The target is ribosome-binding factor A from a member of the Chloroflexota, possibly one domain of the full protein. In bacteria, this factor helps the small ribosomal subunit mature. The binder is a minibinder of 72 residues. Every structure and every effect on binding described here was computed from models, and none has been tested at the bench.

Target sequence: MTRRTERINELLRAEISDLLQRDLKDPRISGLVSITEVDVSPDLRKAKVFVSVLGEEAEQESTMEAFTAAARYLRQQLTKRLTLRRTPELTFLRDDSLERGAHILALLDQAETNETDETNETDETDETDEPA

Starting binder sequence: QSSKKSKKRLKLLLQMLKLFKYIKKKFGGNPRLIRRVFQIFLDFLINFRRLGPGLPEEFEELFSELFKAFFQ

A model of the two together, with the target as the first chain:
Amino acid sequence: MTRRTERINELLRAEISDLLQRDLKDPRISGLVSITEVDVSPDLRKAKVFVSVLGEEAEQESTMEAFTAAARYLRQQLTKRLTLRRTPELTFLRDDSLERGAHILALLDQAETNETDETNETDETDETDEPA
Amino acid sequence: QSSKKSKKRLKLLLQMLKLFKYIKKKFGGNPRLIRRVFQIFLDFLINFRRLGPGLPEEFEELFSELFKAFFQ
């Protein structure tokens, strides 16, 4: 991966992110979305666009369907915004790595709590001065 | 109904904030990684605000906590 390819990847990521926030009003986009990475081919014909979606599985699926359906529209908008030699075809792929990491961390917290003290979980009022 | 969706999203965002704090603690010497993860979580928060009008106080707390953790 060259420095020029890395620059194009970040340019595409930022522009796609802006287009999704400003321009795409598809009601199937029901999860919380971040464009995490773009991997463009050296010939600029294709780009993999990695998307992290927080939500229930149905919301994740619905959101990814919307992105796939919008791929041609988004490519057309990128062509208008950018001066690349070629605007790549977009393929949207789910990136669930952060969600997996958050889940693992929650399991570790449960194991630690069960090991030391398992009776203090019903406190729902004070969170201000809680010991670590 | 829509309040239940907002509460579920809030729970996910709290888990993500815990993850961000963990990553910062473990990998804080890598500013490129920290900025990237911060950007991702900020995107989630902005989307949370736009997708639903509910839970404005919880949103502001999450926003404040994220920035505190980032700038520590």

The site on the target combines a greasy patch with a charged rim. Leu32, Val33, Ser34, Ile35 and Thr36 lie along one strand, with Ser52 and Leu54 on another. Leu98, Ala102 and Leu105 add a helical face. Around them sit acidic residues, among them Glu56 and Glu59, and one basic residue, Arg13.

The starting binder met this site with two helices. On helix 1, Leu12, Leu13, Met16, Leu19 and Tyr22 faced the target's leucines, while Lys8, Arg9 and Lys18 paired with acidic residues. On helix 2, Ile40, Asp43, Phe44, Asn47 and Phe48 lay against the strands. Each mutant below was built on the best design so far, and a mutation was carried forward only if the prediction improved.

### Mutant 1: I40T

My guess is that I40T weakens binding, and by a large margin. Binder residue Ile40, on helix 2, had rested against Ser34, Thr36 and Leu98 of the target. With Thr40 the model no longer placed the binder reliably, so no new contacts can be described. Threonine is smaller and more polar than isoleucine, which probably suits a spot beside Leu98 less well. The starting design remained the best.

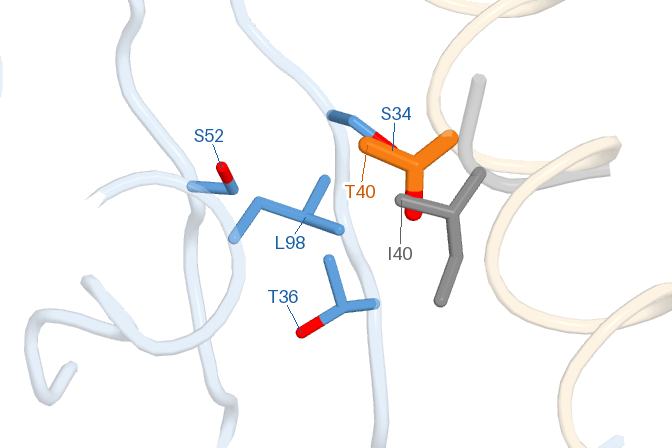
Close-up of I40T, with the old side chain in gray, the new one in orange and target residues Ser34, Thr36, Ser52 and Leu98 in blue. Each close-up shows one of several predicted models, with close polar atoms joined by dashes; the text counts only contacts that most of the models share.

### Mutant 2: M16E

For variant M16E, the predicted target affinity was much lower than that of the best design so far. Met16, on helix 1 of the binder, had nestled against the target's Leu54 and Leu98. Glu16 left the complex without a dependable predicted arrangement. The likely reason is that a negative charge is poorly matched to two leucines, where methionine's long, greasy side chain was at home. The mutation was dropped.

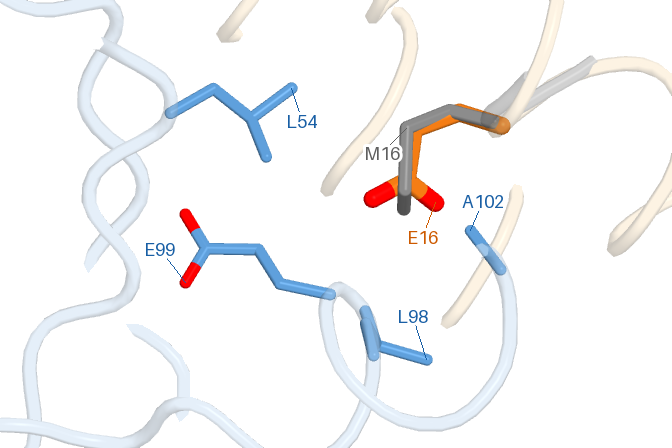
Close-up of M16E, laid onto the earlier design's pose, with target residues Leu54, Leu98, Glu99 and Ala102.

### Mutant 3: N47S

In the N47S variant, the binder's hold on the target was predicted to be stronger. Asn47, on helix 2, had touched the target's Leu32 and hydrogen-bonded through its side chain to the backbone of Val33. Ser47 kept both contacts with a smaller side chain. Elsewhere, the binder's Phe44 gained contact with Leu98, while Ile40 lost its contact with Ser34. Serine may simply do the same job in less space, although the contacts at this position do not themselves show a gain. N47S was carried forward.

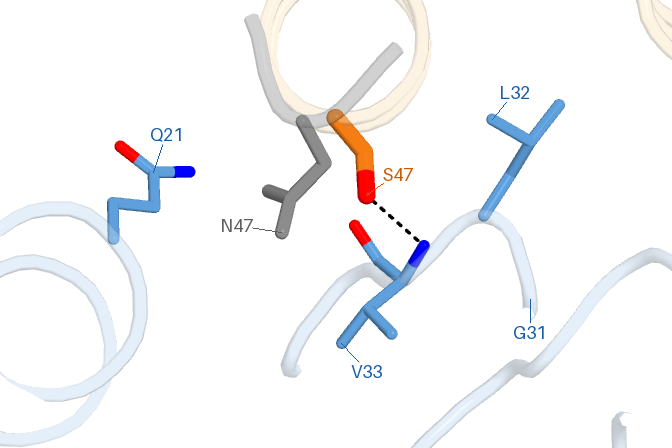
Close-up of N47S, with target residues Gln21, Gly31, Leu32 and Val33.

### Mutant 4: F44Q

My guess is that F44Q weakens binding severely. Phe44 sat near the middle of helix 2's contact surface, touching Leu32, Val33, Ser34, Ser52, Leu54 and Leu98 of the target. Once glutamine replaced it, the model could not settle on a credible complex. Glutamine is polar and lacks the aromatic ring, so it probably gives up much of the greasy contact with those leucines. The best design so far still carried only N47S.

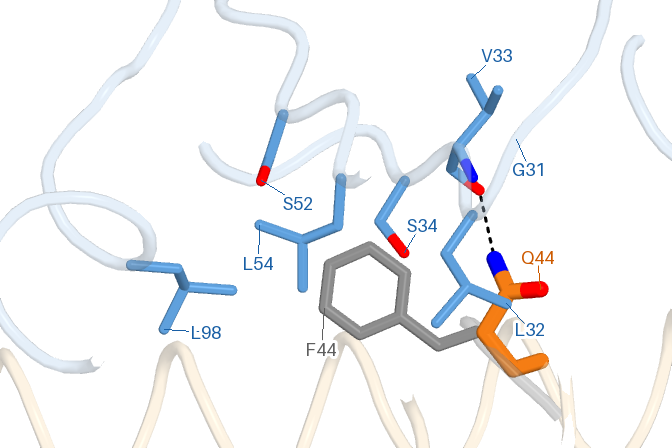
Close-up of F44Q, with target residues Gly31, Leu32, Val33, Ser34, Ser52, Leu54 and Leu98.

### Mutant 5: D43W

Against the best design so far, variant D43W had a much lower predicted affinity for the target. Asp43, on helix 2, had hydrogen-bonded to the target's Gln21 and Ser34. No trustworthy binding arrangement emerged with Trp43. Tryptophan is far bulkier than aspartate and carries no charge, so it probably cannot replace a small acidic group among polar neighbors. The mutation was not kept.

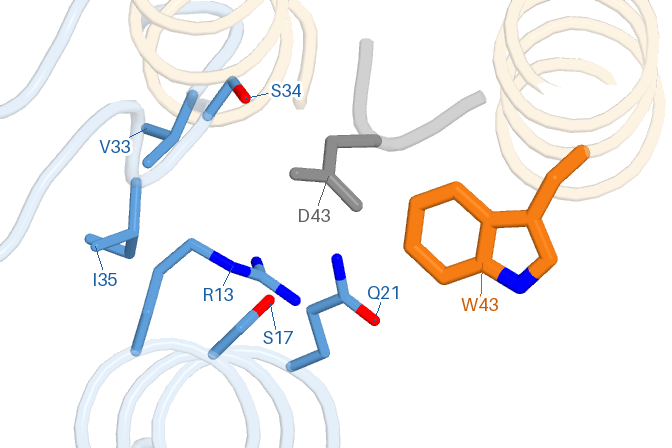
Close-up of D43W, laid onto the earlier design's pose, with target residues Arg13, Ser17, Gln21, Val33, Ser34 and Ile35.

### Mutant 6: S47I

In the S47I variant, the binder's hold on the target was predicted to be far weaker. This mutation returned to position 47, where Ser47 touched Leu32 and hydrogen-bonded to the backbone of Val33. With Ile47, the predicted complex was too uncertain to read contacts from. An isoleucine side chain cannot form a hydrogen bond, and it is also bulkier than serine. Either property could account for the loss, and this mutant does not separate them. Ser47 stayed.

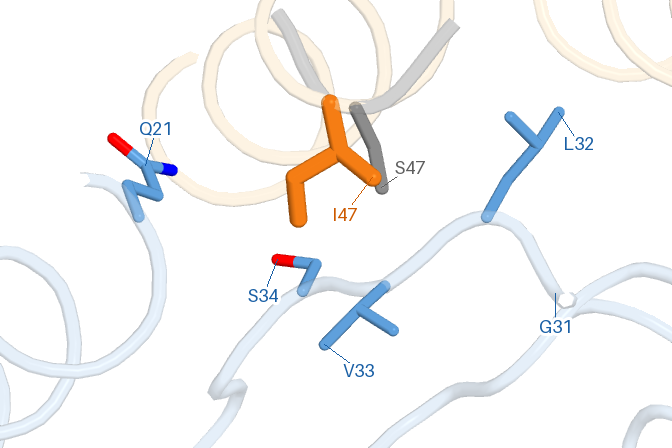
Close-up of S47I, laid onto the earlier design's pose, with target residues Gln21, Gly31, Leu32, Val33 and Ser34.

### Mutant 7: Y22F

My guess is that Y22F leaves binding essentially unchanged. Tyr22, toward the end of helix 1, had rested on the target's Leu105, and Phe22 did the same. The two side chains differ only by a hydroxyl group, and no contact with the target was listed for that group. The aromatic ring therefore seems to be the part that matters here. With no predicted gain, the best design so far kept Tyr22.

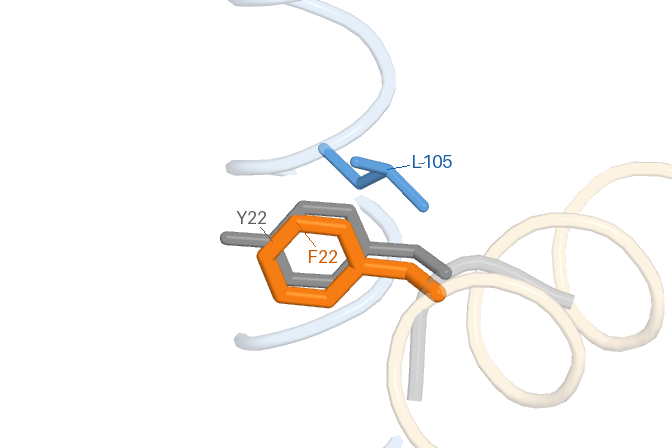
Close-up of Y22F, with target residue Leu105.

### Mutant 8: L13Q

Variant L13Q had a lower predicted affinity for the target than the best design so far. Leu13, on helix 1, had pressed against Leu32 of the target, whereas Gln13 held no steady contact. The whole binder also shifted. Lys8 gained a salt bridge with Glu59, and Lys11 gained one with Glu56. In exchange, Arg9 lost its contacts with Ser30 and Leu32, and Leu12 lost Leu54. Swapping a greasy side chain for a polar one probably loosened this part of the helix, and the new charged pairs did not make up for it. Leu13 was retained.

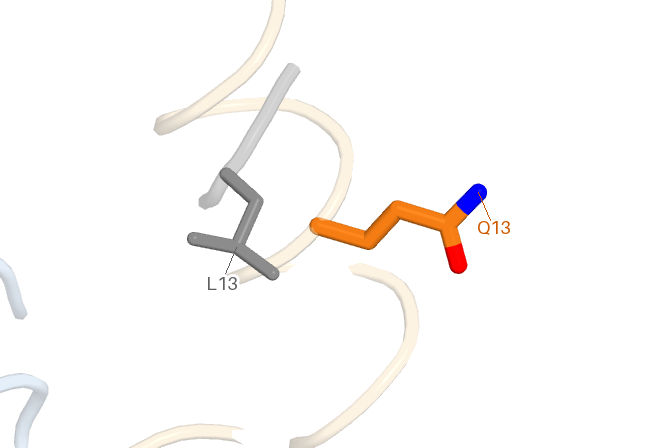
Close-up of L13Q, with the old binder laid onto the new pose and no target residue close enough to be drawn.

### Mutant 9: K18A

In the K18A variant, the binder's hold on the target was predicted to be much weaker. Lys18, on helix 1, had made a salt bridge with the target's Asp109 and lain against Leu105. Ala18 yielded no reliable placement of the binder. Alanine is short and uncharged, so it cannot form the salt bridge. That is a plausible part of the explanation, though the drop looks large for the loss of one charged pair. The lysine stayed in place.

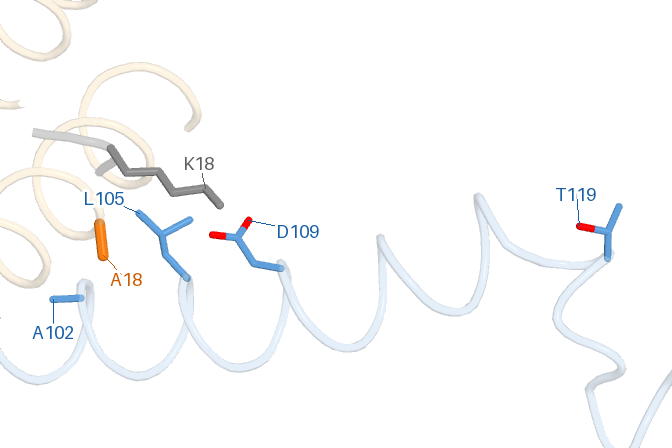
Close-up of K18A, with target residues Ala102, Leu105, Asp109 and Thr119.

### Mutant 10: F44K

My guess is that F44K weakens binding by a wide margin. Here the new contacts could be seen. Lys44 still touched the target's Leu32 and Leu54, and it hydrogen-bonded to Ser34, to Ser52 and to the backbone of Leu32 and Ser52. It lost contact with Val33 and Leu98, however, and the neighboring Asp43 lost its hydrogen bond to Ser34. A new hydrogen bond from Arg50 to the backbone of Leu24 did not rescue the design. A charged side chain probably pays a price for sitting among leucines, even when it finds polar partners. Phe44 remained.

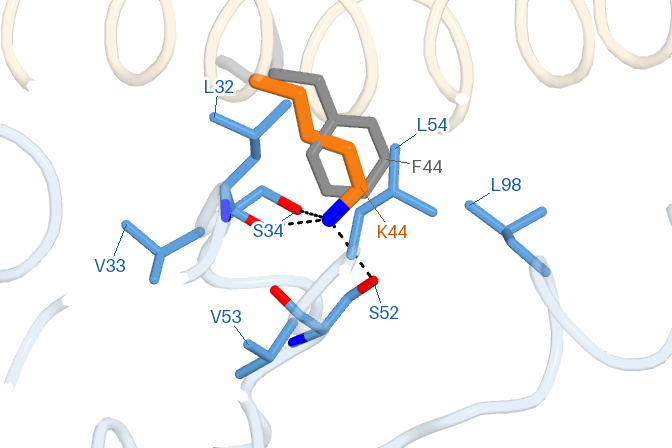
Close-up of F44K, with target residues Leu32, Val33, Ser34, Ser52, Val53, Leu54 and Leu98.

### Mutant 11: F44H

The predicted target affinity of variant F44H was lower than that of the best design so far, though the drop was less severe than with F44K. His44 kept contact with Leu32, Val33, Ser34 and Leu54 of the target and hydrogen-bonded to Ser52. It no longer reached Leu98, and Ile46 lost its contact with Gln21. Histidine keeps an aromatic ring, but a more polar one, which may explain a result that was poor without being among the worst. The design did not change.

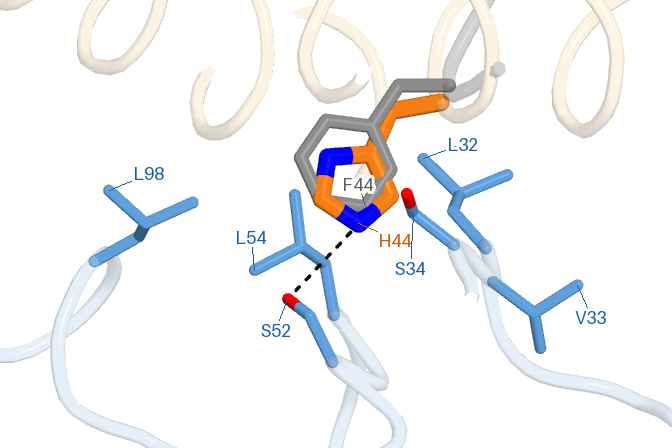
Close-up of F44H, with target residues Leu32, Val33, Ser34, Ser52, Leu54 and Leu98.

### Mutant 12: R9T

In the R9T variant, the binder's hold on the target was predicted to be weaker. Arg9, on helix 1, had hydrogen-bonded to the backbone of the target's Ser30 and rested on Leu32. Thr9 kept only the contact with Leu32. Nearby, Lys5 picked up a salt bridge with Glu59. Threonine is much shorter than arginine and uncharged, so the lost hydrogen bond probably mattered more than the new salt bridge. Arg9 was kept.

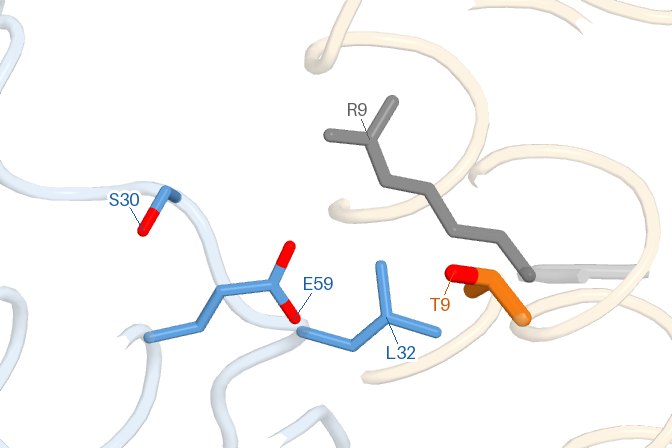
Close-up of R9T, with target residues Ser30, Leu32 and Glu59.

### Mutant 13: K4L

My guess is that K4L leaves binding about the same. Lys4 lies near the start of helix 1 and had no steady contact with the target, and Leu4 had none either. Replacing a charge with a greasy group is a considerable chemical change, but here it appears to have happened away from the interface. The best design so far still differed from the start only by N47S.

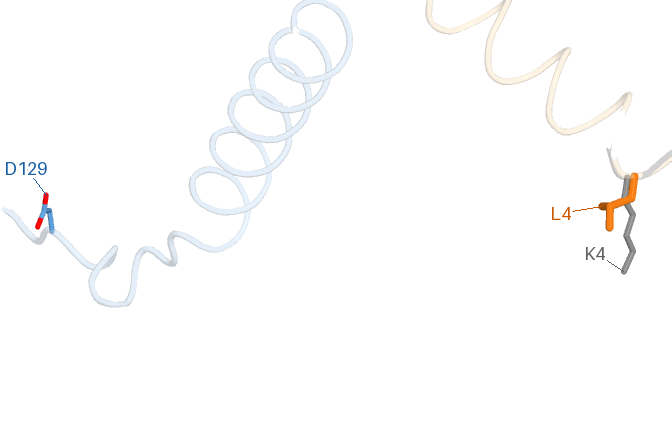
Close-up of K4L, with target residue Asp129.

### Mutant 14: G52N

Compared with the best design so far, variant G52N had a higher predicted affinity for the target. Position 52 is in the loop after helix 2, and neither Gly52 nor Asn52 touched the target steadily. The changes appeared on helix 2 itself. Ile40 gained a backbone hydrogen bond to Ser34, Phe41 reached Leu98, and Asp43 formed a salt bridge with Arg13. Glycine is unusually flexible, so asparagine may steady the loop, but the contacts do not show how the effect would travel. G52N joined N47S in the best design so far.

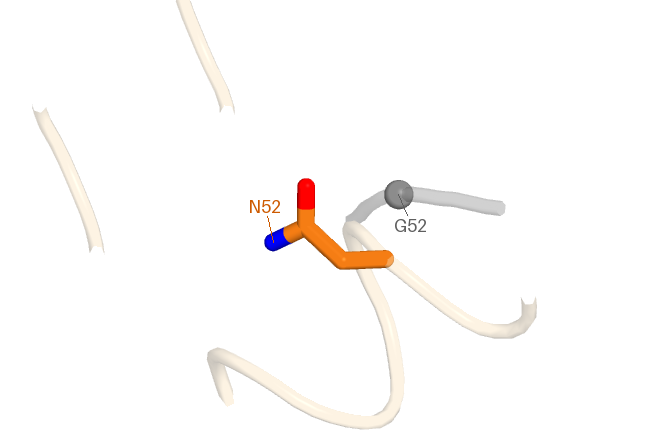
Close-up of G52N, with no target residue close enough to be drawn.

### Mutant 15: F44Q

In the F44Q variant, now built on N47S + G52N, the binder's hold on the target was again predicted to be far weaker. This time the contacts were visible. Phe44 had touched Leu32, Val33, Ser34, Ser52, Leu54 and Leu98 of the target. Gln44 touched only Ser34 and Leu54 and hydrogen-bonded to Ser52, and Asp43 lost its salt bridge with Arg13. One polar contact was probably a poor return for so much lost greasy surface. Phe44 stayed.

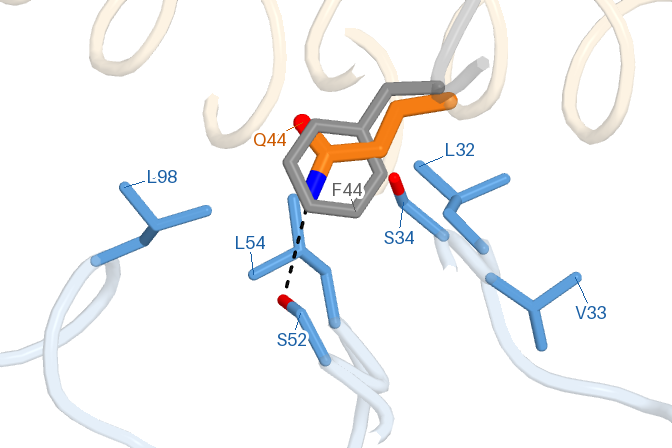
Close-up of F44Q, with target residues Leu32, Val33, Ser34, Ser52, Leu54 and Leu98.

### Mutant 16: R9D

My guess is that R9D strengthens binding. Arg9 had hydrogen-bonded to the backbone of the target's Ser30 and rested on Leu32. Asp9 kept the contact with Leu32, while Lys5 took over the hydrogen bond to the backbone of Ser30 and Leu12 gained contact with Leu32. This handover may help, but the contacts do not fully explain the result. Aspartate brings a negative charge to a region that includes the target's Glu59, and R9T, tried before G52N was present, had also given Lys5 a new partner without a predicted benefit. R9D was carried forward with N47S and G52N.

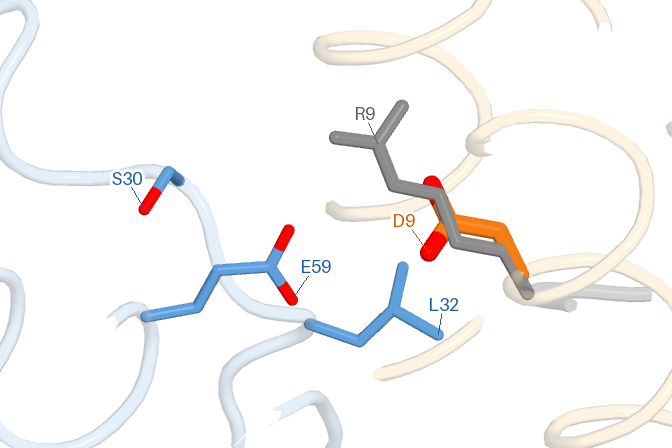
Close-up of R9D, with target residues Ser30, Leu32 and Glu59.

### Mutant 17: L13H

Variant L13H had a much lower predicted affinity for the target than the best design so far. Leu13 still lay against the target's Leu32, as it had when L13Q was tried. With His13, the model offered no convincing complex. Histidine, like glutamine, is more polar than leucine, and both substitutions were predicted to hurt. The inference is that this position needs a greasy side chain to meet Leu32. Leu13 was kept.

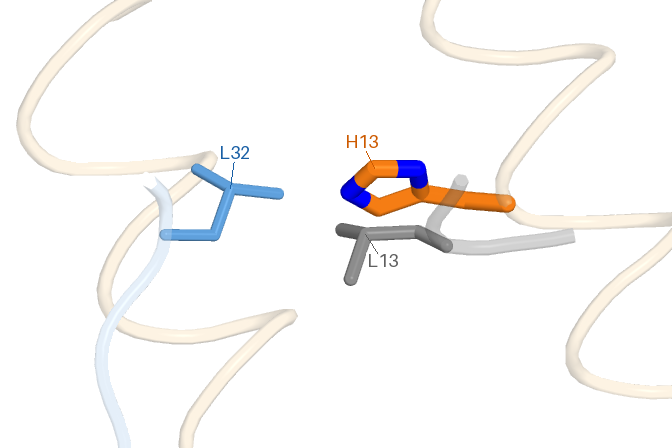
Close-up of L13H, with target residue Leu32.

### Mutant 18: R36N

In the R36N variant, the binder's hold on the target was predicted to be unchanged. Arg36, on helix 2, had made only marginal contact with the target's Thr36 and Glu37, and Asn36 made no steady contact at all. Arginine's positive charge could in principle attract Glu37, but so slight a contact probably contributed little. Arg36 stayed in the best design so far.

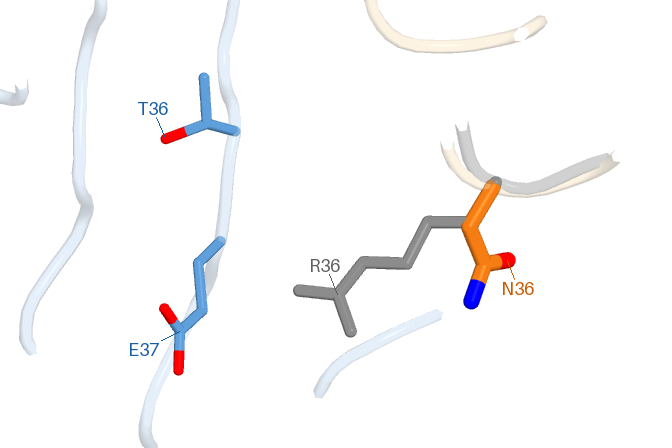
Close-up of R36N, with target residues Thr36 and Glu37.

### Mutant 19: F44M

My guess is that F44M weakens binding, though not as drastically as F44Q did. Met44 kept contact with Leu32, Val33, Ser34, Ser52 and Leu54 of the target but lost Leu98. Its neighbors also lost hydrogen bonds: Ile40 to Ser34, and Asp43 to Ser17 and Gln21. Lys8 gained a contact with Glu56. Methionine is greasy but has no aromatic ring, so greasiness alone does not seem to be enough at this position. Phe44 was kept.

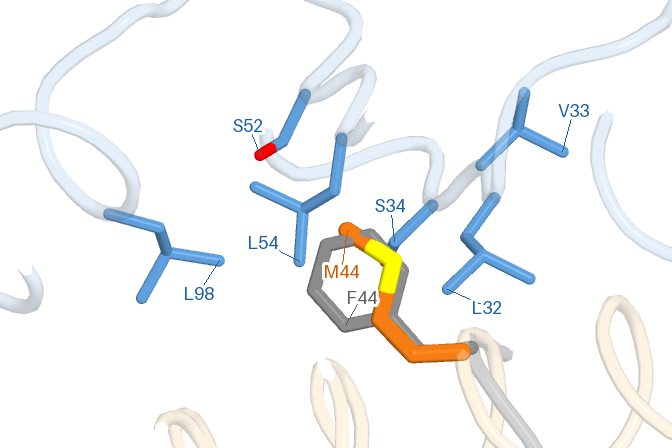
Close-up of F44M, with target residues Leu32, Val33, Ser34, Ser52, Leu54 and Leu98.

### The best design

The best design overall carried N47S + G52N + R9D, and its predicted binding was far stronger than that of the starting design.

Final binder sequence: QSSKKSKKDLKLLLQMLKLFKYIKKKFGGNPRLIRRVFQIFLDFLISFRRLNPGLPEEFEELFSELFKAFFQ

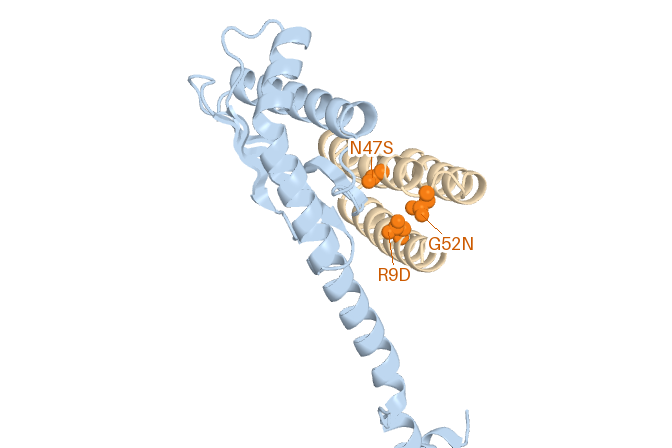
The whole final complex, with the target in pale blue, the binder in pale orange and the side chains that differ from the start shown as orange spheres.

### What this target wants from a binder

The predictions favor a greasy core on both binder helices. Position 44 is the clearest case. Phenylalanine spans Leu32, Val33, Leu54 and Leu98 of the target, and lysine, glutamine, histidine and methionine were all predicted to be worse. The aromatic ring and the greasy character both appear to count. Position 13 favors leucine against Leu32, with glutamine and histidine both predicted to weaken binding. Single mutants suggest the same need at position 16, where glutamate fared badly beside Leu54 and Leu98, and at position 40, where threonine did. At position 22, an aromatic ring against Leu105 seems sufficient, with or without a hydroxyl.

Polar side chains belong at particular points. Position 47 favors a small one that can hydrogen-bond to the backbone of Val33. Serine was predicted to be better than asparagine, and isoleucine much worse than serine. Aspartate suits position 43, where the final model pairs it with Arg13 and with polar neighbors including Ser17 and Ser34, and tryptophan was a poor substitute. On the acidic rim, lysine at position 18 appears valuable opposite Asp109. In the final model, Lys5, Lys8 and Arg32 also pair with glutamates, though none of these three was mutated.

Some lessons are less certain. Aspartate at position 9 was predicted to help and threonine to hurt, but they were tried in different backgrounds and the contacts leave the reason open. Asparagine at position 52 was predicted to help without touching the target, so positions outside the interface can matter too. Positions 4 and 36 tolerated the one change tried at each. Above all, the predictions advise against placing charged or strongly polar side chains where the binder meets the target's leucines, even when new hydrogen bonds seem to offer compensation.